# Fitting a nanobody to a charged and aromatic site

A surface that mixes charges with large nonpolar side chains asks two things of a binder: it must cover the greasy parts, and it must compensate any charge that it cuts off from water. The site on this target, a bacterial fumarylacetoacetase-like C-terminal domain-containing protein, posed that problem, with arginines, lysines and carboxylates lying beside tryptophans and isoleucines. All structures and binding outcomes described here came from computation, and none was measured.

Target sequence: MVRVCTIGDLINRGKFSEETFLRVFDFLESHNLWDHHLLRERFQPLAPILRPGKIIALGLNYTGHAQESEKPVPEEPILFTKTSSTVIGPEQPICIPEGVGRVDHELELAVIIGKTAKKIPKESALDVVAGYTVFNDVTARAMQWQDIEAKLPWYRSKNFDTFGPMGPCLLTKKEVGFPIELEMELRVNGETRQKANSREMVFDIPSIIAYITRWITLEPGDVIATGTPEGISEIHPGDVVEAEIEKIGILRNRVESSGSPN

Starting nanobody: ELQLVESGGGLVQAGGSLTVSCAASGFTVSESITGWSRQAPGKERELVAGIFYDGGAMYADTVKGRFTISRDNAKNTLYLQMNSLKPEDTAMYYCARALDAEFFFRGYGYWGQGTQVTVSG

Predicted complex (target, then binder):
């Protein structure tokens, strides 16, 4: 039996427009029902959005400390997909198949879309945001290198089941404001591996939304994973990964192997 | 100012061994993804080996088992030990640095001037 107590869980039960979300929020407020719907005890939490219509992820968005390169650095972010089948919530295991090689964590701030948007200008981009959550863009790194070397898409290395942890909850855009400057830290077995602030993004969230909506319609419940800072490292079965973003909380997942013997 | 200075190249007989090194300044090698690429005459530059923040190493299939990347954090220096060298390994070898793995694998980042390795026979 699952008890629902957060606005994030209400959004996660289906694709919600921001208007639908706000109507539920207004109902709870006007009838003074907040305390009756908050859980005070532990429960098994779910991802804020269990089945996003799409997850658009960015590569190369935390390279603002990069030095001059002999090879031209792209002027635009690289977009790729995390499939909805990757998504797991807090406390669900990251499962690493045998033989996949090196697998890394990637701490990312994720944007949850609340309104349909196409060709939206940068100045209005935050109007379509419902809120923010933590995303771990788990990557089969050895496989990724093979695919890049062969000039293949960034697809299979990003999209094993469980390689998209998301949560622990949704932080509404009202609680964050602008500029969006949140401390970010990922720990493996208590040891810090990634540490940064979201202000370090090369393309900020309004710019990312404006860029995407030039070609791709965003819909309520869509997720944008905004890139990972430096400090990526390998994870192994038996590890505990804690991905933390200021005001959002800690997304905690243990790492397990697939196909464990009896 | 970021600098990567390769050294230790030279002429070696097929089947032989050679170690090239890369002295880094302007950044700490353990706080970056670093590695080696090479460019043979008439060919595109290719990534040969990389070493990550956590010290984990990865290799191109063409050199796996023969080459070993390492770093000496106290000297801020990166090494490539090349064993069982083949004429096909003849190339200019470049030290490389990037802050992002996907940049690194695509050949973006900062590169040194290179050191020539020539394998005869």
């Amino acid at each position: 039996m699952v008890r629902v107590c957060t606005i994030g869980d209400l959004i996660n039960r289906g694709k919600f427009s921001e208007e639908t979300f706000l109507r539920v929020f207004d109902f709870l407020e006007s009838h003074n029902l907040w305390d009756h719907h908050l859980l005070r005890e532990r429960f098994q939490p779910l991802a804020p959005i269990l089945r996003p219509g799409k997850i658009i992820a960015l590569g190369l968005n935390y390279t603002g400390h990069a030095q001059e390169s002999e090879k031209p650095v792209p002027e635009e972010p690289i977009l790729f997909t995390k499939t909805s089948s990757t998504v797991i919530g807090p406390e669900q295991p990251i499962c690493i198949p045998e033989g996949v090689g090196r697998v890394d964590h990637e701490l990312e701030l994720a944007v949850i879309i609340g309104k349909t948007a196409k060709k939206i200008p940068k100045e209005s981009a935050l109007d379509v945001v419902a809120g923010y959550t933590v995303f771990n863009d788990v990557t089969a790194r050895a496989m990724q290198w093979q695919d890049i070397e062969a000039k293949l898409p960034w697809y299979r290395s990003k999209n094993f089941d469980t390689f998209g942890p998301m949560g622990p909850c949704l932080l509404t855009k009202k609680e964050v404001g602008f500029p969006i400057e949140l401390e970010m830290e990922l720990r493996v077995n208590g040891e810090t591996r990634q540490k940064a602030n979201s202000r370090e993004m090369v393309f900020d969230i309004p710019s990312i939304i404006a860029y995407i909506t030039r070609w791709i319609t965003l819909e309520p419940g869509d997720v944008i994973a905004t890139g990972t800072p430096e400090g990526i490292s390998e994870i192994h079965p038996g590890d505990v990964v804690e991905a933390e973003i200021e005001k959002i909380g800690i997304l905690r997942n243990r790492v397990e192997s697939s196909g464990s013997p009896n | 100012e970021l600098q990567l200075v390769e050294s230790g190249g030279g002429l070696v007989q097929a089947g032989g061994s050679l170690t090239v090194s890369c002295a880094a300044s302007g950044f700490t090698v353990s706080e970056s993804i670093t590695g080696w690429s090479r460019q043979a005459p008439g060919k595109e530059r290719e990534l040969v080996a990389g070493i990550f923040y956590d010290g984990g190493a990865m290799y191109a299939d063409t050199v796996k088992g023969r080459f070993t990347i390492s770093r000496d954090n106290a000297k801020n220096t990166l090494y490539l030990q090349m064993n069982s060298l083949k004429p096909e390994d003849t190339a200019m070898y470049y030290c490389a640095r990037a802050l992002d793995a996907e940049f690194f694998f695509r050949g973006y980042g900062y590169w040194g001037q290179g050191t020539q390795v020539t394998v005869s026979g």

Each step edited the parent sequence, meaning the best design up to that point, and was judged against it. Target residues are marked as such. All others belong to the nanobody, either its framework or its binding loops, CDR1 to CDR3.

## CDR2 and its surroundings

Step 1, A57T, left predicted affinity about where it was. Neither alanine nor threonine at this CDR2 position kept a steady contact with the target, so the added hydroxyl and methyl groups had no evident partner. A few packing contacts changed elsewhere, to no net effect, and the edit was not kept.

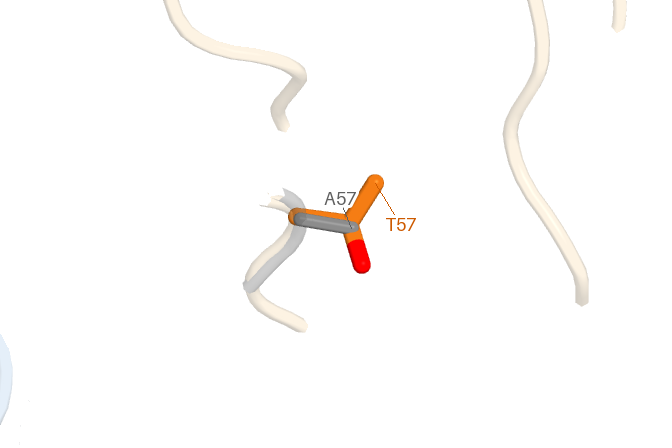
A57T, with no target residue near enough to draw; close-ups show the old side chain in gray, the new in orange and target residues in blue. The close-ups each come from a single predicted structure, whose polar contacts are dashed; the text counts only contacts that most of the models share.

Step 2, D54L, was predicted to bind worse. In CDR2, D54 had formed a salt bridge with target R102, rested against target S233 and hydrogen-bonded to the backbone of target E234. Leucine is branched like aspartate but can make neither polar interaction, which probably explains the loss. The variant could not be placed reliably on the target, and aspartate stayed.

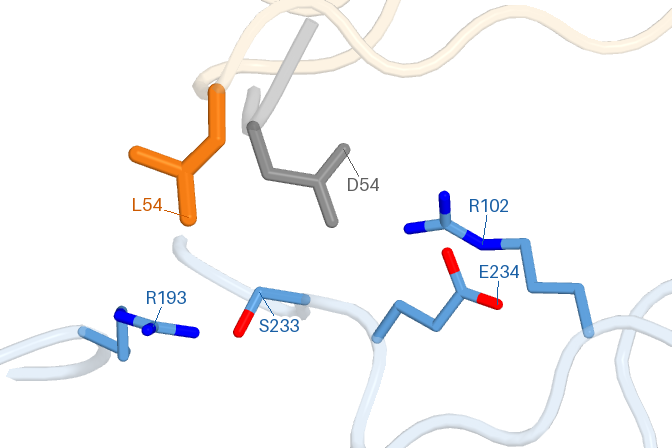
D54L beside target R102, R193, S233 and E234.

## Nonpolar side chains in CDR3 and CDR2

Step 3, F104G, was expected to enhance affinity. This CDR3 phenylalanine had no lasting partner, and the glycine only grazed target W145 and I148, but the nanobody shifted its pose. I33 in CDR1 came to lie against target W145, while framework L47 gained packing and a backbone hydrogen bond with target E149. Framework E46 also lost its close approach to the like charge of that same glutamate.

Some packing was given up, by F52 on target I232 and by E102 on target Q144. Removing an idle ring, or making the backbone more flexible, may have allowed a better fit overall. G104 entered the parent sequence.

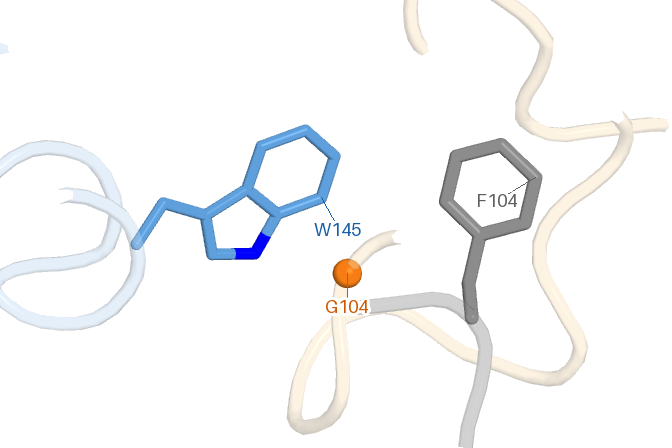
F104G beside target W145.

Step 4, L99K, lowered predicted affinity. L99 in CDR3 had nestled against target L60, K71 and P72, whereas lysine lay against target E70 and K71 without forming a salt bridge. Although new contacts appeared elsewhere, L47 lost its hydrogen bond to target E149, and M58 parted from target R102 and R141. A charged side chain seemed a poor exchange for leucine's nonpolar packing, and the edit was dropped.

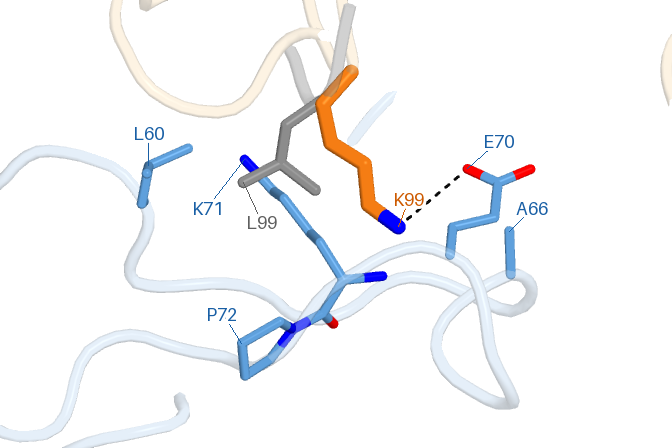
L99K among target L60, E70, K71 and P72.

Step 5, F52D, made the nanobody far less likely to bind, by the model. The CDR2 ring had lain against target R102, R141 and W145, and no dependable pose emerged for the aspartate variant. An acid might look attractive near two arginines, but their flat guanidinium groups also pair well with aromatic rings, as does tryptophan. A small carboxylate probably could not replace that broad surface, so F52 was retained.

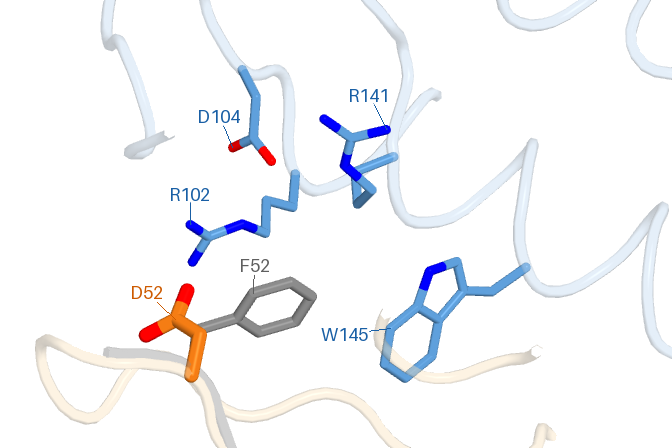
F52D, laid onto the parent's pose, with target R102, D104, R141 and W145.

Step 6, L99D, was inferior by the score and was discarded. Of leucine's three partners, aspartate kept only target K71, and the L47 hydrogen bond to target E149 again disappeared. Both a positive and a negative residue had now lost touch with target L60 and P72, which suggested that nonpolar contact mattered more here than charge of either sign.

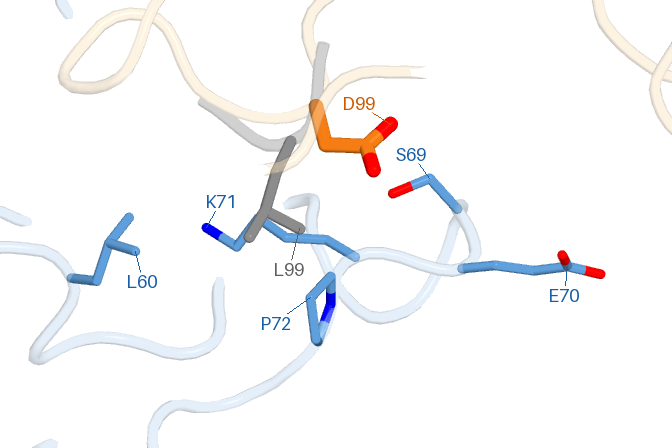
L99D among target L60, S69, E70, K71 and P72.

## The target loop around I232

Step 7, Y53L, was expected to reduce affinity. Y53 in CDR2 had only brushed target E230 and I232, and leucine held no steady contact. Other losses lay farther off: the L47 hydrogen bond to target E149, and the packing of L99 on target L60 and of E102 on target W154. The faint local contacts did not readily explain the outcome. Tyrosine remained.

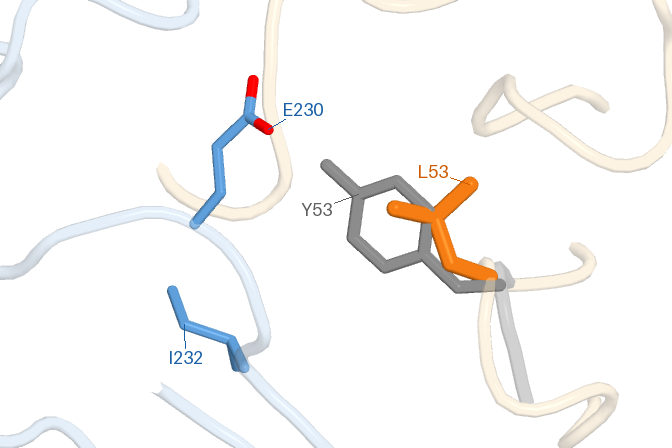
Y53L near target E230 and I232.

Step 8, Y53W, was predicted to bind about as well as the parent sequence. The larger ring settled against target G231 and I232 and hydrogen-bonded to the backbone of the latter. That was more contact than tyrosine had made, yet it brought no clear benefit, and the edit was not adopted.

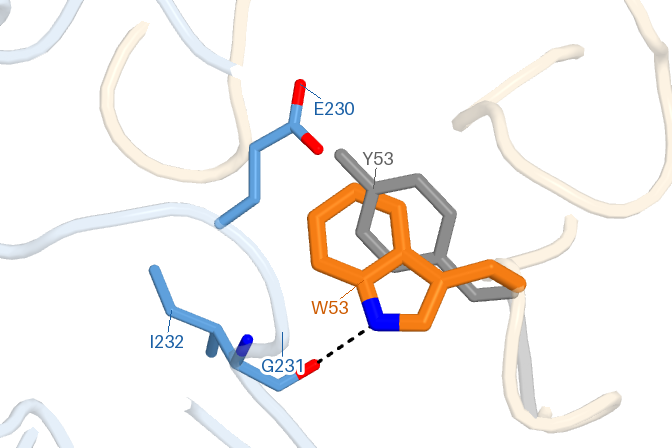
Y53W near target E230, G231 and I232.

## Around target R141, W145 and W154

Step 9 combined Y53K, M58Q, A101V and F103E, and predicted affinity was far lower. In CDR2, Y53 had lightly touched the target, while M58 had covered target R102, R141, A142 and W145. In CDR3, A101 had sat against target R141 with a backbone hydrogen bond to target W145, and F103 had met target L60, I78 and W154.

The variant's placement was too uncertain to define new contacts. A glutamate among nonpolar residues was one plausible cost, as were crowding by valine and the polarity of glutamine. No single edit could be blamed, and all four were dropped.

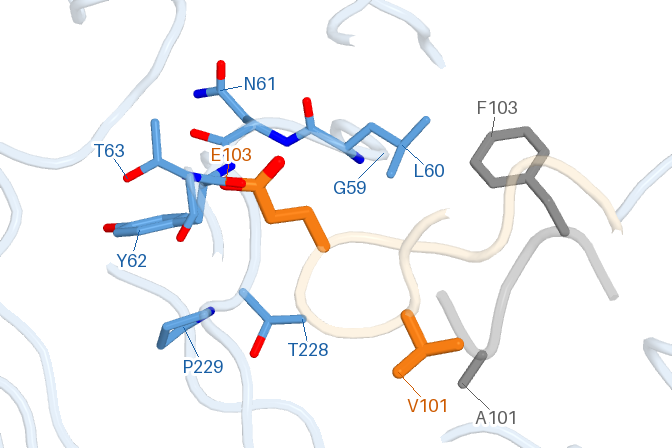
F103E and A101V, laid onto the parent's pose, with target residues including L60, Y62, T63 and P229.

Step 10, E102W, gave a design predicted to bind worse. E102 in CDR3 had formed a salt bridge with target K158 and leaned on target W154, although it also lay near the acidic target residues E106 and D137. Tryptophan exchanged all this for contact with target W145, which I33 ceased to touch. The salt bridge was probably worth more than relief from the nearby like charges. Glutamate was kept.

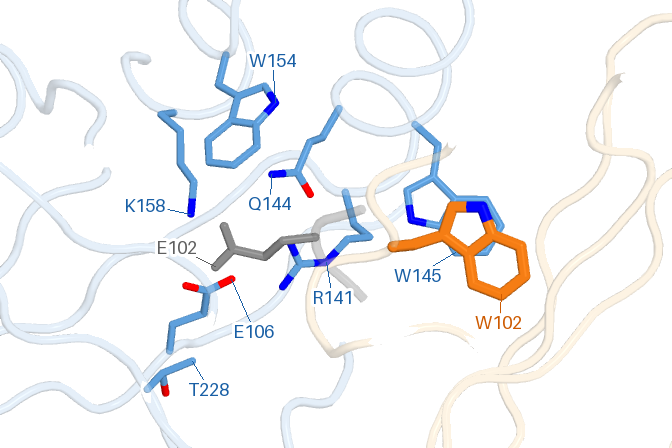
E102W among target E106, R141, W145, W154 and K158.

Step 11, M58L, was superior by the score. Leucine touched the same residues as methionine, target R102, R141, A142 and W145, and E102 gained a salt bridge with target R141. The shorter, less flexible side chain may have fitted this patch in a way that favored the new ion pair, though its own contacts did not reveal a cause. L58 joined the parent sequence.

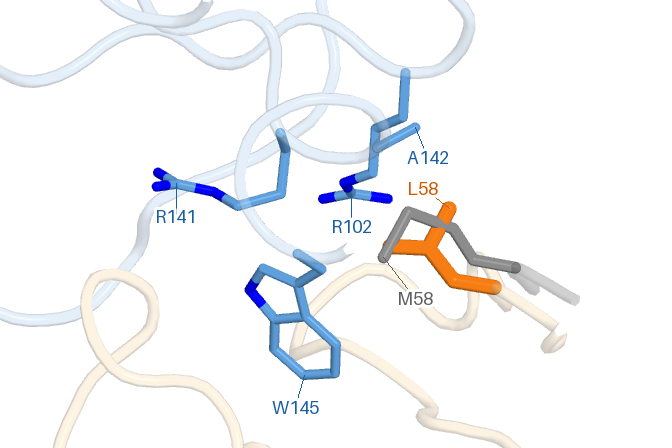
M58L against target R102, R141, A142 and W145.

## The target helix around I148 and neighboring surfaces

Step 12, R106G, made no appreciable difference to predicted affinity. R106 in CDR3 had lain along target I148 and E149 and formed a salt bridge with the latter, whereas glycine scarcely reached either. Meanwhile S37 gained a hydrogen bond to target E149, and L47 and A60 met target Q146. These gains may have offset the loss, or the salt bridge may have contributed little. Arginine stayed.

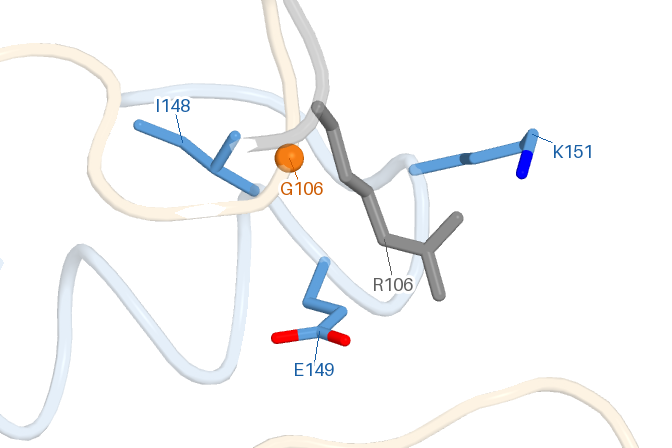
R106G beside target I148, E149 and K151.

Step 13 brought together A57T, E102D, G107Y and Y108G, and the result was more likely to bind, by the model. T57 again had no steady partner. The shorter D102 preserved the salt bridges with target R141 and K158, the hydrogen bond to target Q144 and the contact with target W154. It also packed against target Q144 and no longer lay close to target D137, though target E106 remained near.

Farther along CDR3, Y107 reached target I148 where glycine had made no lasting contact, while G108 gave up the old tyrosine's contacts with target L60, P74 and I78. R106 gained a hydrogen bond to the backbone of target I148 but approached the like charge of target K151, and L58 lost target R141. Less repulsion at position 102 and new packing at 107 were both plausible benefits, but neither was tested alone. All four edits were carried forward.

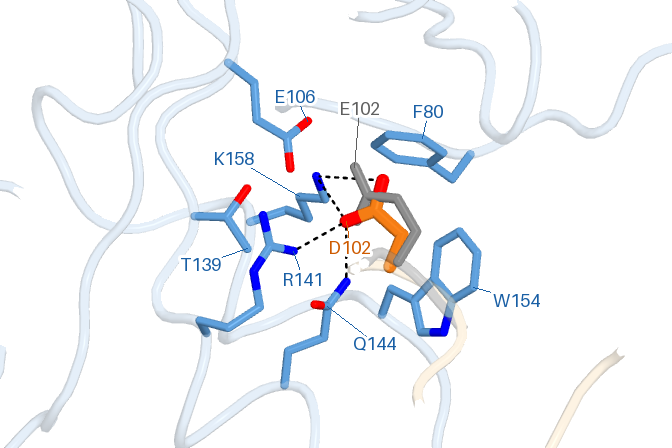
E102D among target E106, R141, Q144, W154 and K158.

Step 14, Y53P, was about level with the parent sequence by the score and was not kept. Tyrosine had by then settled against target G231 and I232, and proline made no stable contact. R106 also lost its hydrogen bond to target I148, and Y107 its packing there, so none of these contacts appeared essential. Why proline was tolerated when leucine, in an earlier parent, was not remained unexplained.

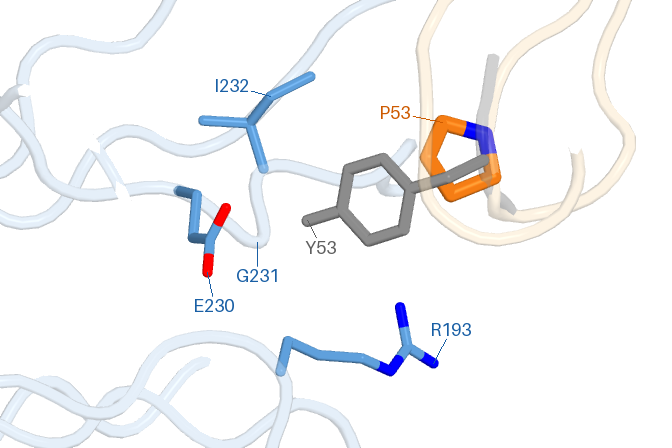
Y53P near target R193, E230, G231 and I232.

## What the target asked of a binder

The best design was that of step 13, predicted to bind far better than the start. It carried A57T, M58L, E102D, F104G, G107Y and Y108G.

Final sequence: ELQLVESGGGLVQAGGSLTVSCAASGFTVSESITGWSRQAPGKERELVAGIFYDGGTLYADTVKGRFTISRDNAKNTLYLQMNSLKPEDTAMYYCARALDADFGFRYGGYWGQGTQVTVSG

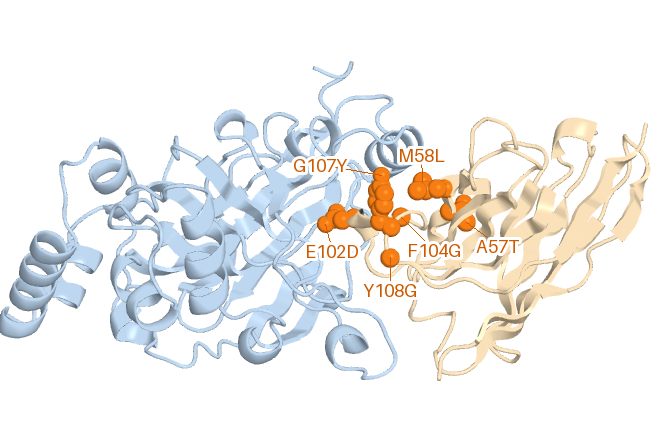
The final complex, with the target in pale blue, the nanobody in pale orange and side chains that differ from the start as orange spheres.

In this confidently modelled interface, I33, L47, F52, L58 and F105 gathered around target W145, and F103 covered target L60, I78 and W154. The predictions favored an aromatic ring at 52, leucine at 58 and 99, and glycine over phenylalanine at 104. They also favored two acidic anchors, aspartate at 54 facing target R102 and a carboxylate at 102 facing target R141 and K158.

Positions 57 and 106 tolerated the replacements tried, and 53 accepted tryptophan or proline but not leucine. The predictions argued against putting charge into the packing positions 52 and 99, even with opposite charges nearby, and against trading either acidic anchor for a nonpolar side chain.